# Side-chain swaps in a minibinder against an Ahrensia response regulator

The target is a putative two-component response regulator protein from Ahrensia sp. R2A130, possibly a single domain of it.

Target sequence: MVIPEIHYLDDSDDEAFISKLLLERQQVSVRLKHHVTYASLKAAMKKRDADQPMVILVDLNMPGINGNEALKLIDKEFGDARLIAGMCSGSDDPADRQNAFKAGAHFFVNKPLDKQCLAAICGVIDQLHITENDAATQLVWAA

The starting design is a 73-residue minibinder: QRREIIVLVRFRGRSLRVPAEEALYHRSNRRRAREFLARHGYEPTDEEVREFGRDAARLAIRAVREAQRRARQ

The predicted pose of the binder on its target:
């Protein structure tokens, strides 16, 4: 089993900080990296070790490039079996959910990113699991 | 056991006691923020819910950061 990297594209530093705090307080161990811009995320995807699983969460409403546009670019340019991308949005609108999947999302979860969001993602992505050990909950990738 | 951090959030001239862990959700989870205010007897507008949620989360971030800082000293 391998520890995936979680890459969270959201232009809000507060949202990224809230998610880090919630996961810490919920004793969930994750490798979380925050990107304010698509360019930063794209650079990380280009430098990716092919054996390193990457789970990408994209905010829907961002200046410049919206989440649906980002998902389409990721799907077109970086699609492979170890790269899973989906939406992490504050929207309750069913149309936004439908549009995210049309854009190539593998999942749709609601902000803030927390343990429940990770569990929901594991419920729809066969390779992702949450394990419980003595000290913490751990997100893992199983080939 | 972990001590609960409580923040005091102003709403319509009153101070509401909000657990910090719940307040962290209020910025982006409008439903949770609205339900919190409803439990306190309010029927808030959408704008009031958003303002309350931002204020609650900001105070929670500050309180948690201060608690972490003190634990390191």
């Amino acid at each position: 089993m391998v520890i995936p990297e979680i890459h969270y594209l959201d232009d809000s530093d507060d949202e990224a900080f809230i998610s880090k705090l919630l996961l810490e307080r919920q004793q969930v161990s994750v490798r979380l990296k925050h990107h304010v811009t698509y360019a930063s995320l794209k650079a990380a995807m280009k430098k990716r070790d092919a054996d390193q699983p990457m789970v990408i969460l994209v905010d829907l409403n961002m200046p410049g490039i919206n989440g649906n546009e980002a998902l389409k670019l990721i799907d077109k340019e970086f699609g492979d079996a170890r790269l899973i991308a989906g939406m992490c949005s504050g929207s309750d609108d069913p149309a936004d959910r439908q549009n995210a999947f049309k854009a190539g999302a593998h999942f749709f979860v609601n902000k803030p990113l927390d343990k429940q969001c990770l569990a929901a993602i594991c419920g729809v992505i066969d390779q992702l699991h949450i394990t419980e050990n003595d000290a913490a909950t751990q997100l893992v990738w199983a080939a | 056991q972990r001590r609960e951090i409580i923040v005091l959030v102003r709403f319509r001239g009153r101070s509401l006691r909000v657990p910090a862990e719940e307040a962290l959700y209020h910025r982006s989870n409008r439903r949770r923020a609205r339900e919190f205010l409803a439990r306190h007897g309010y029927e808030p507008t959408d704008e009031e819910v958003r303002e309350f949620g931002r204020d609650a989360a900001r105070l929670a971030i500050r309180a948690v950061r201060e608690a972490q800082r003190r634990a390191r000293q």

The target's site includes helical residues D14, E15, F17, I18, L21, L22, E24, R25 and Q26, and loop residues S12, G90, D92, K111, P112 and D114. All structures and binding effects described here are predicted by computer, not measured in a laboratory. Each variant is compared with the working design, the best one so far. Swaps always name binder residues.

## E35A

Binder E35, in helix 2, has no steady contact with the target. What does alanine do here?

Result: Computed binding is essentially unchanged. A35 makes no steady contact either, as suits a position outside the interface. The swap is not kept.

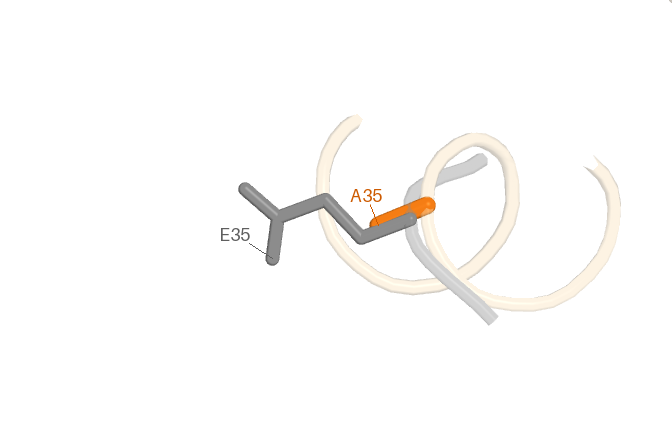
E35A has no target residue near enough to draw; in these close-ups the old side chain is gray, the new one orange and target residues blue. The close-ups each come from a single predicted structure, whose polar contacts are dashed; the description keeps to bonds found in a majority of the models.

## I61A

Binder I61, in helix 3, rests against target D14, F17 and I18. How does a smaller side chain fare?

Result: The swap is predicted to weaken binding greatly, and no reliable placement is found for the binder. Alanine probably leaves too little hydrocarbon to cover F17 and I18. I61 stays.

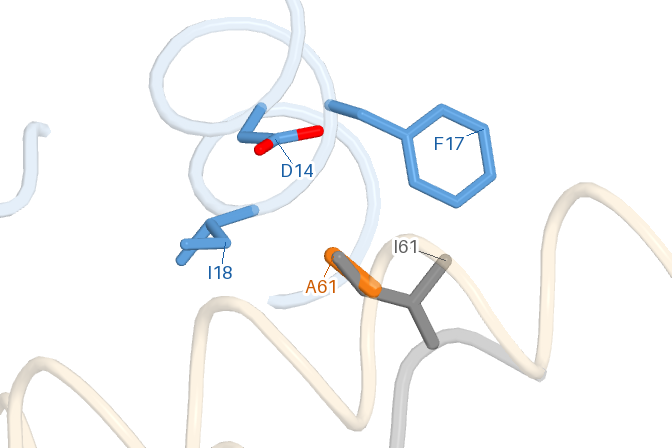
I61A with target D14, F17 and I18.

## N29S and R65M

The binder's loop residue N29 grazes target K111, while R65 in helix 3 lies against target F17. What follows from serine and methionine in their places?

Result: Computed binding goes down, and neither swap is kept. Both new residues retain the old contacts. Binder S28 gains contact with target P112, while binder L24 loses target I18. That loss may matter, but the two swaps cannot be judged separately.

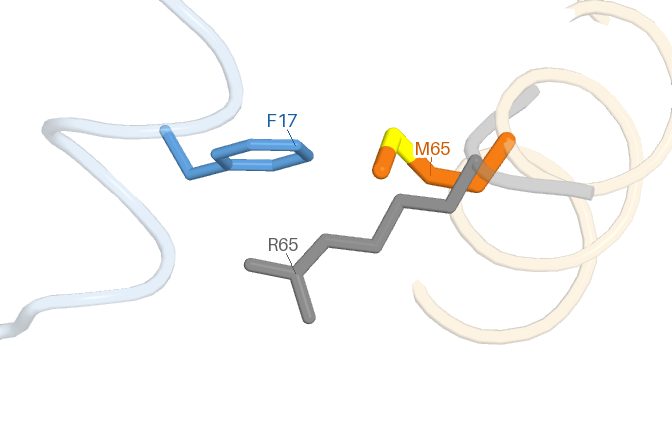
R65M with target F17.

## E21K

Binder E21, in helix 1, forms a salt bridge with target R25. What happens when its charge is reversed?

Result: The predicted effect is negative, so E21 stays. Lysine only brushes R25. The likely cost is trading an attractive pair for two neighboring positive charges.

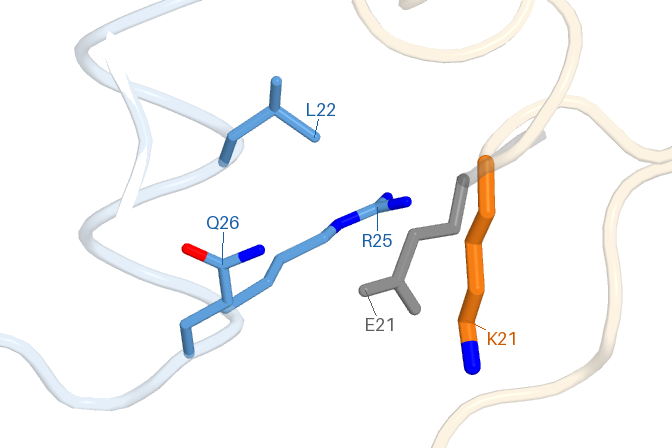
E21K with target L22, R25 and Q26.

## Y25H and R65K

Binder Y25, in helix 1, nestles against target L22, P112 and D114 and hydrogen-bonds to Q26 and D114. Binder R65 contacts target F17. How do histidine and lysine compare?

Result: The variant is less likely to bind, by the model, and its position on the target is uncertain. Histidine lacks tyrosine's reach and hydroxyl, a plausible cause, though the lysine may contribute. Both swaps are dropped.

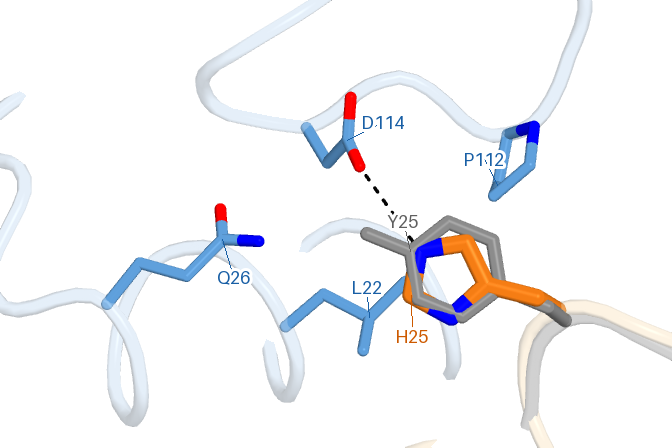
Y25H with target L22, Q26, P112 and D114.

## Y25R and Q68R

Binder Y25 offers the target both a ring and hydrogen bonds, whereas Q68, in helix 3, only skims target L21 and E24. What do two arginines do?

Result: Computed binding falls sharply, with no dependable bound arrangement. Arginine could in principle pair with target D114, but may be a poor substitute for a ring against L22 and P112. Neither swap is isolated here, and neither is kept.

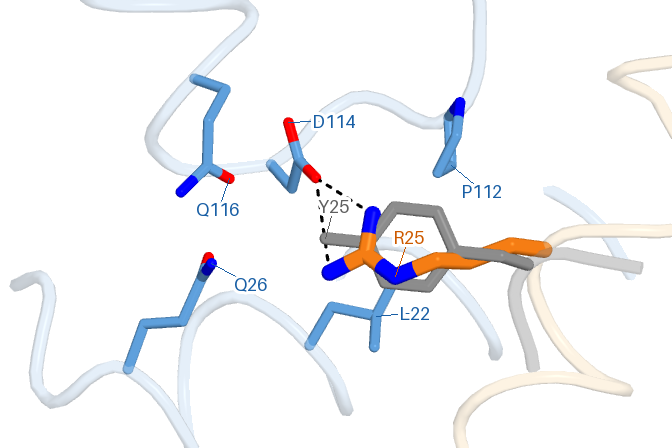
Y25R with target L22, Q26, P112, D114 and Q116.

## L24F

Binder L24, in helix 1, sits on the hydrophobic patch of target I18, L21 and L22. What is the effect of a larger, aromatic side chain?

Result: Phenylalanine is predicted to diminish binding. It touches the same residues, but binder Y25 loses its hydrogen bond to target Q26, and binder R27 loses both its hydrogen bond to target S12 and its contact with I18. The extra bulk seems to displace its neighbors. L24 stays.

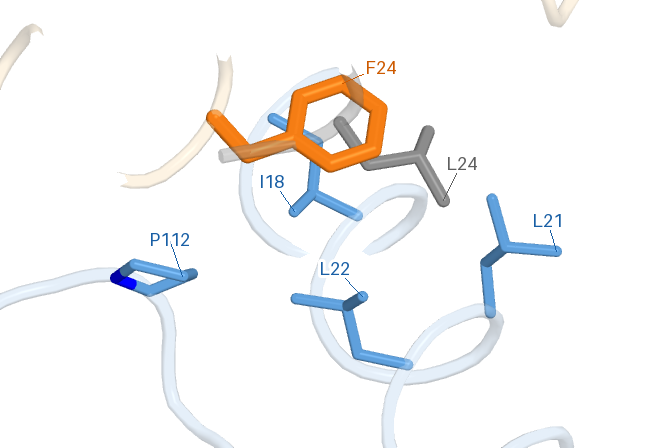
L24F with target I18, L21, L22 and P112.

## R27V

The binder's loop residue R27 hydrogen-bonds to target S12, forms a salt bridge with E15 and leans on I18. How does valine perform?

Result: The predicted effect is strongly negative, and the model cannot place the binder with confidence. Short and uncharged, valine can supply neither polar interaction, which probably explains the loss. R27 stays.

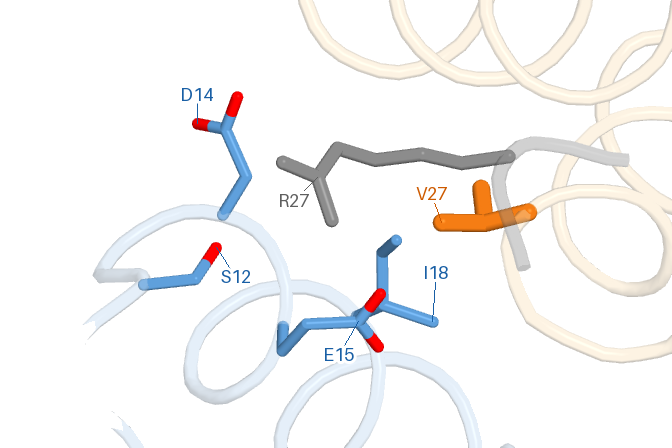
R27V with target S12, D14, E15 and I18.

## R65W

Binder R65 lies against the ring of target F17. What does tryptophan do in this spot?

Result: The swap is predicted to strengthen binding and joins the working design. W65 still contacts F17, and new contacts appear elsewhere: binder I61 with target L21, binder V64 with target R25, and a salt bridge from binder R72 to target E24. The broad ring may settle helix 3 more closely against the target.

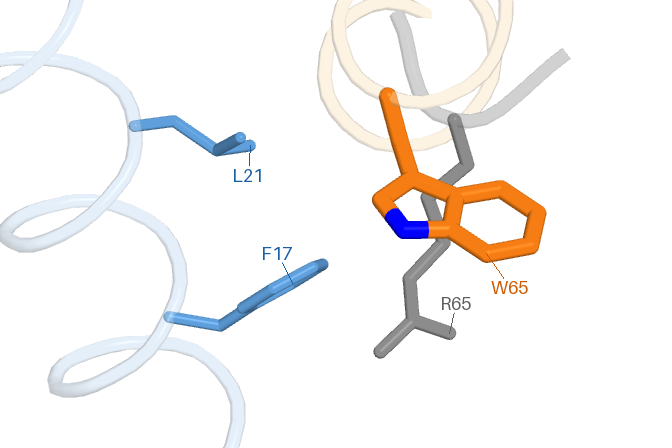
R65W with target F17 and L21.

## Q68R

In the working design, binder Q68 now hydrogen-bonds to target E24. What changes with a positive charge opposite that acid?

Result: Computed binding goes down. R68 does form a salt bridge with E24, but binder I61 loses target L21 and binder V64 loses target R25. The new pair apparently fails to repay the lost packing, so Q68 stays.

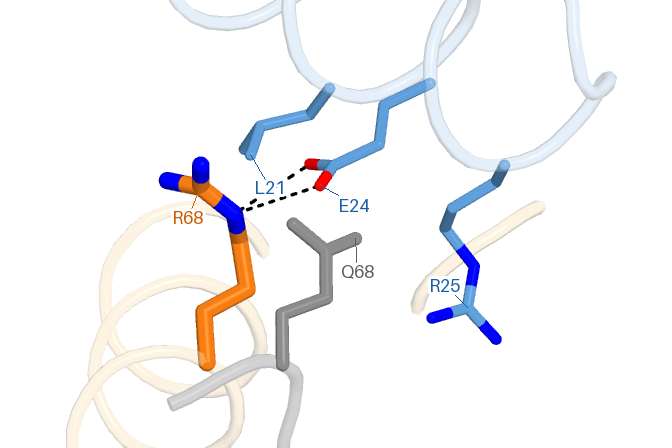
Q68R with target L21, E24 and R25.

## Y25W

Binder Y25 fits against target L22 and P112 while hydrogen-bonding to Q26 and D114. How does a larger ring system fare?

Result: By the model, the variant is far less likely to bind, and it has no trustworthy placement. Tryptophan is wider and lacks the hydroxyl, so it probably cannot reproduce tyrosine's fit. The swap is dropped.

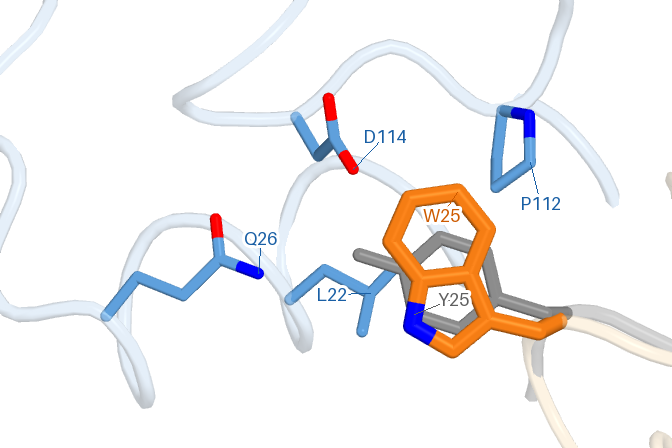
Y25W, laid onto the earlier design's pose, with target L22, Q26, P112 and D114.

## V64A

Binder V64, in helix 3, touches target L21 and R25. What does trimming it to alanine do?

Result: The swap is predicted to weaken binding, and V64 stays. A64 keeps L21 but loses R25. Binder I61 also loses target L21, and hydrogen bonds disappear from binder R2 to target R25 and from binder Q68 to target E24. Valine's bulk may help seat these neighbors.

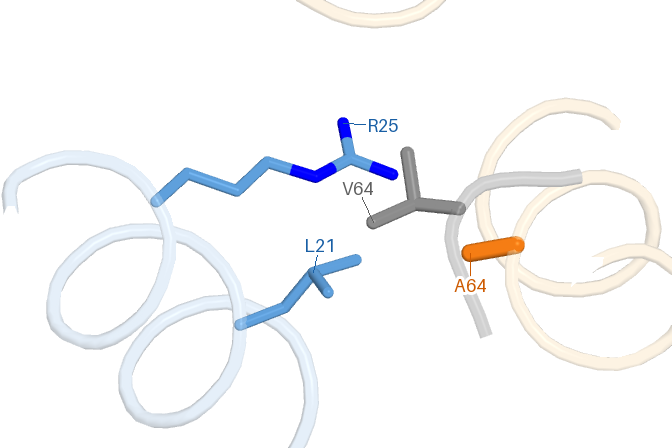
V64A with target L21 and R25.

## R2H and L24P

The binder's loop residue R2 lies against target R25, close to its like charge, and hydrogen-bonds to its backbone. Binder L24 covers target I18, L21 and L22. What do histidine and proline bring?

Result: Computed binding drops steeply, leaving the bound arrangement uncertain. Proline tends to disrupt helices and would remove leucine's packing, making it the likelier cause, though R2H is not tested alone. Both are discarded.

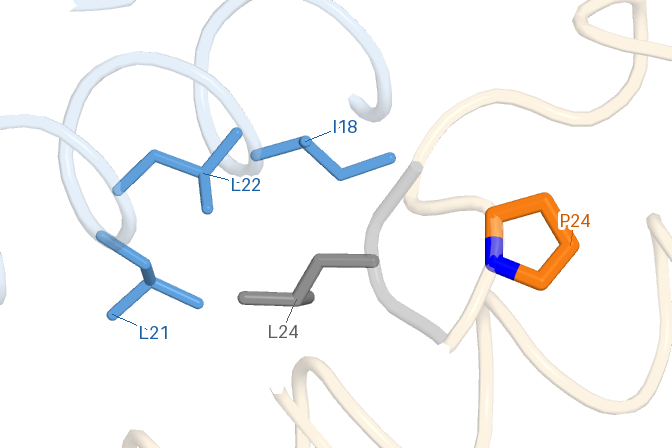
L24P, laid onto the earlier design's pose, with target I18, L21 and L22.

## Y25L

Binder Y25 combines packing against target L22 and P112 with hydrogen bonds to Q26 and D114. How does a purely hydrophobic side chain compare?

Result: Leucine is predicted to diminish binding greatly, with no reliable placement. Y25 stays. Taken with the other replacements here, this suggests that the site needs tyrosine's shape and hydroxyl together.

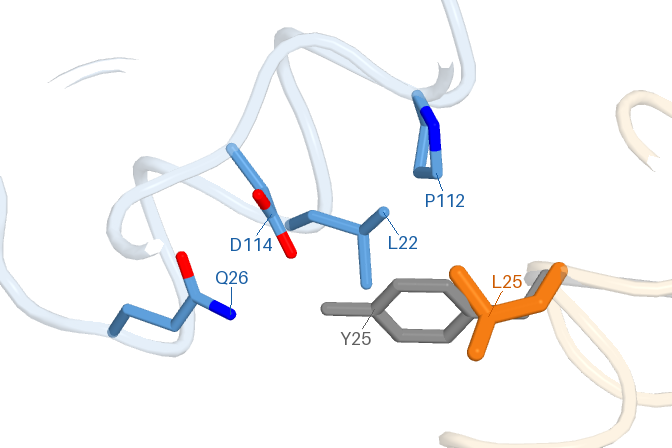
Y25L with target L22, Q26, P112 and D114.

## E21Y

Binder E21 still forms its salt bridge with target R25. What happens with an uncharged aromatic residue instead?

Result: Tyrosine is predicted to boost binding and enters the working design. Y21 lies against R25, while binder R2 loses its hydrogen bond to that residue's backbone and binder V64 loses contact with it. A ring can favorably cover arginine's flat, charged end, which may explain why tyrosine does better than glutamate where lysine does worse.

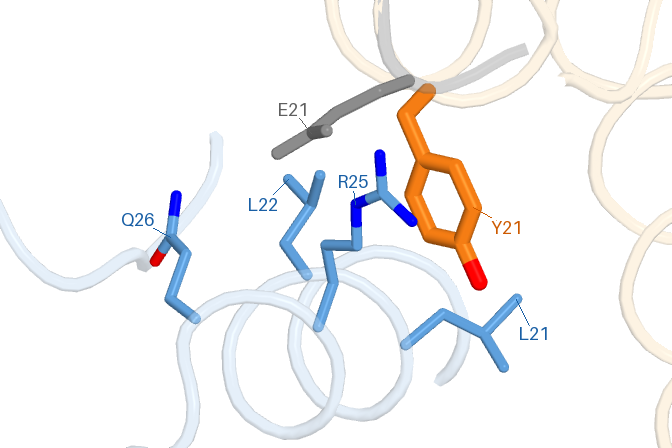
E21Y with target L21, L22, R25 and Q26.

## E35A and W65R

Binder E35 still has no steady target contact, and binder W65 rests against target F17. What follows from alanine at 35 together with a return to arginine at 65?

Result: Computed binding goes up, and both swaps are kept. A35 makes no steady contact and R65 only grazes F17, so the contacts do not explain the gain. E35A alone was neutral earlier and tryptophan was favored, but both tests preceded Y21. Neither swap can be given the credit.

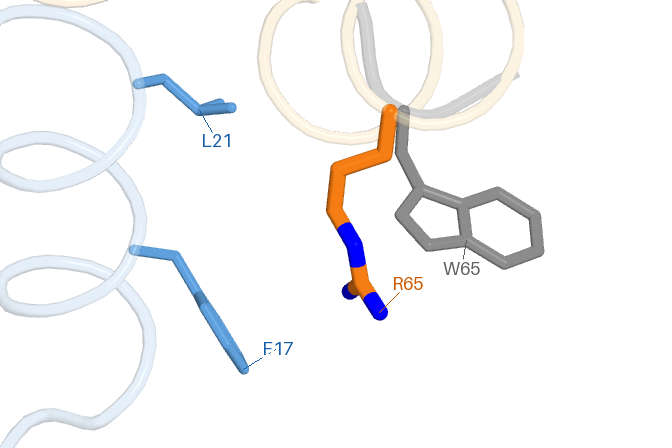
W65R with target F17 and L21.

## The final design

This last variant is the best overall: QRREIIVLVRFRGRSLRVPAYEALYHRSNRRRARAFLARHGYEPTDEEVREFGRDAARLAIRAVREAQRRARQ

It differs from the start only by E21Y and E35A. It is predicted to bind far better, and its modelled interface is confident.

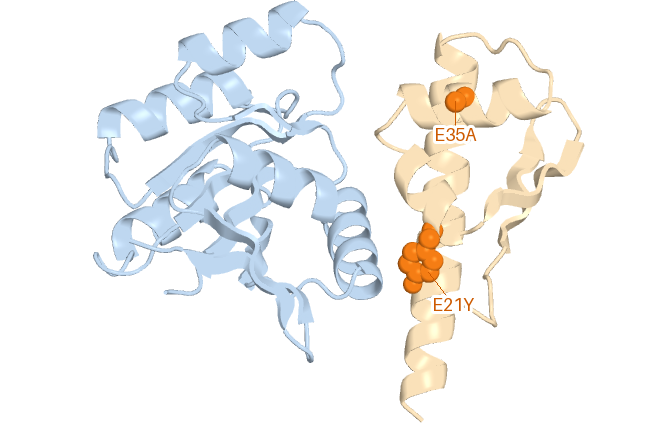
The whole final complex, with the target pale blue, the binder pale orange and side chains that differ from the start as orange spheres.

## What this target wants from a binder

The predictions favor hydrophobic cover for the target's helix: binder L24 over I18, L21 and L22, binder I61 over D14 and I18, and binder V64 against L21. They disfavor alanine at 61 or 64 and phenylalanine at 24. Proline at 24 also looks risky, though it appears only in a pair.

Around that patch, the model favors tyrosine at binder position 25, reaching target Q26 and D114, and arginine at 27, reaching target S12 and E15. Tryptophan or leucine at 25 and valine at 27 carry large predicted costs. Binder S28 with target E15 and K111, and binder R31 with target D92, add contacts that no swap tests.

Opposite target R25, the predictions prefer tyrosine at binder position 21 to glutamate, and disfavor lysine. Opposite target E24, they prefer glutamine at 68 to arginine. The best choice at 65 appears to depend on the rest of the design. In these models, a salt bridge alone is no guarantee of a gain, and swaps that loosen neighboring contacts often fare worse.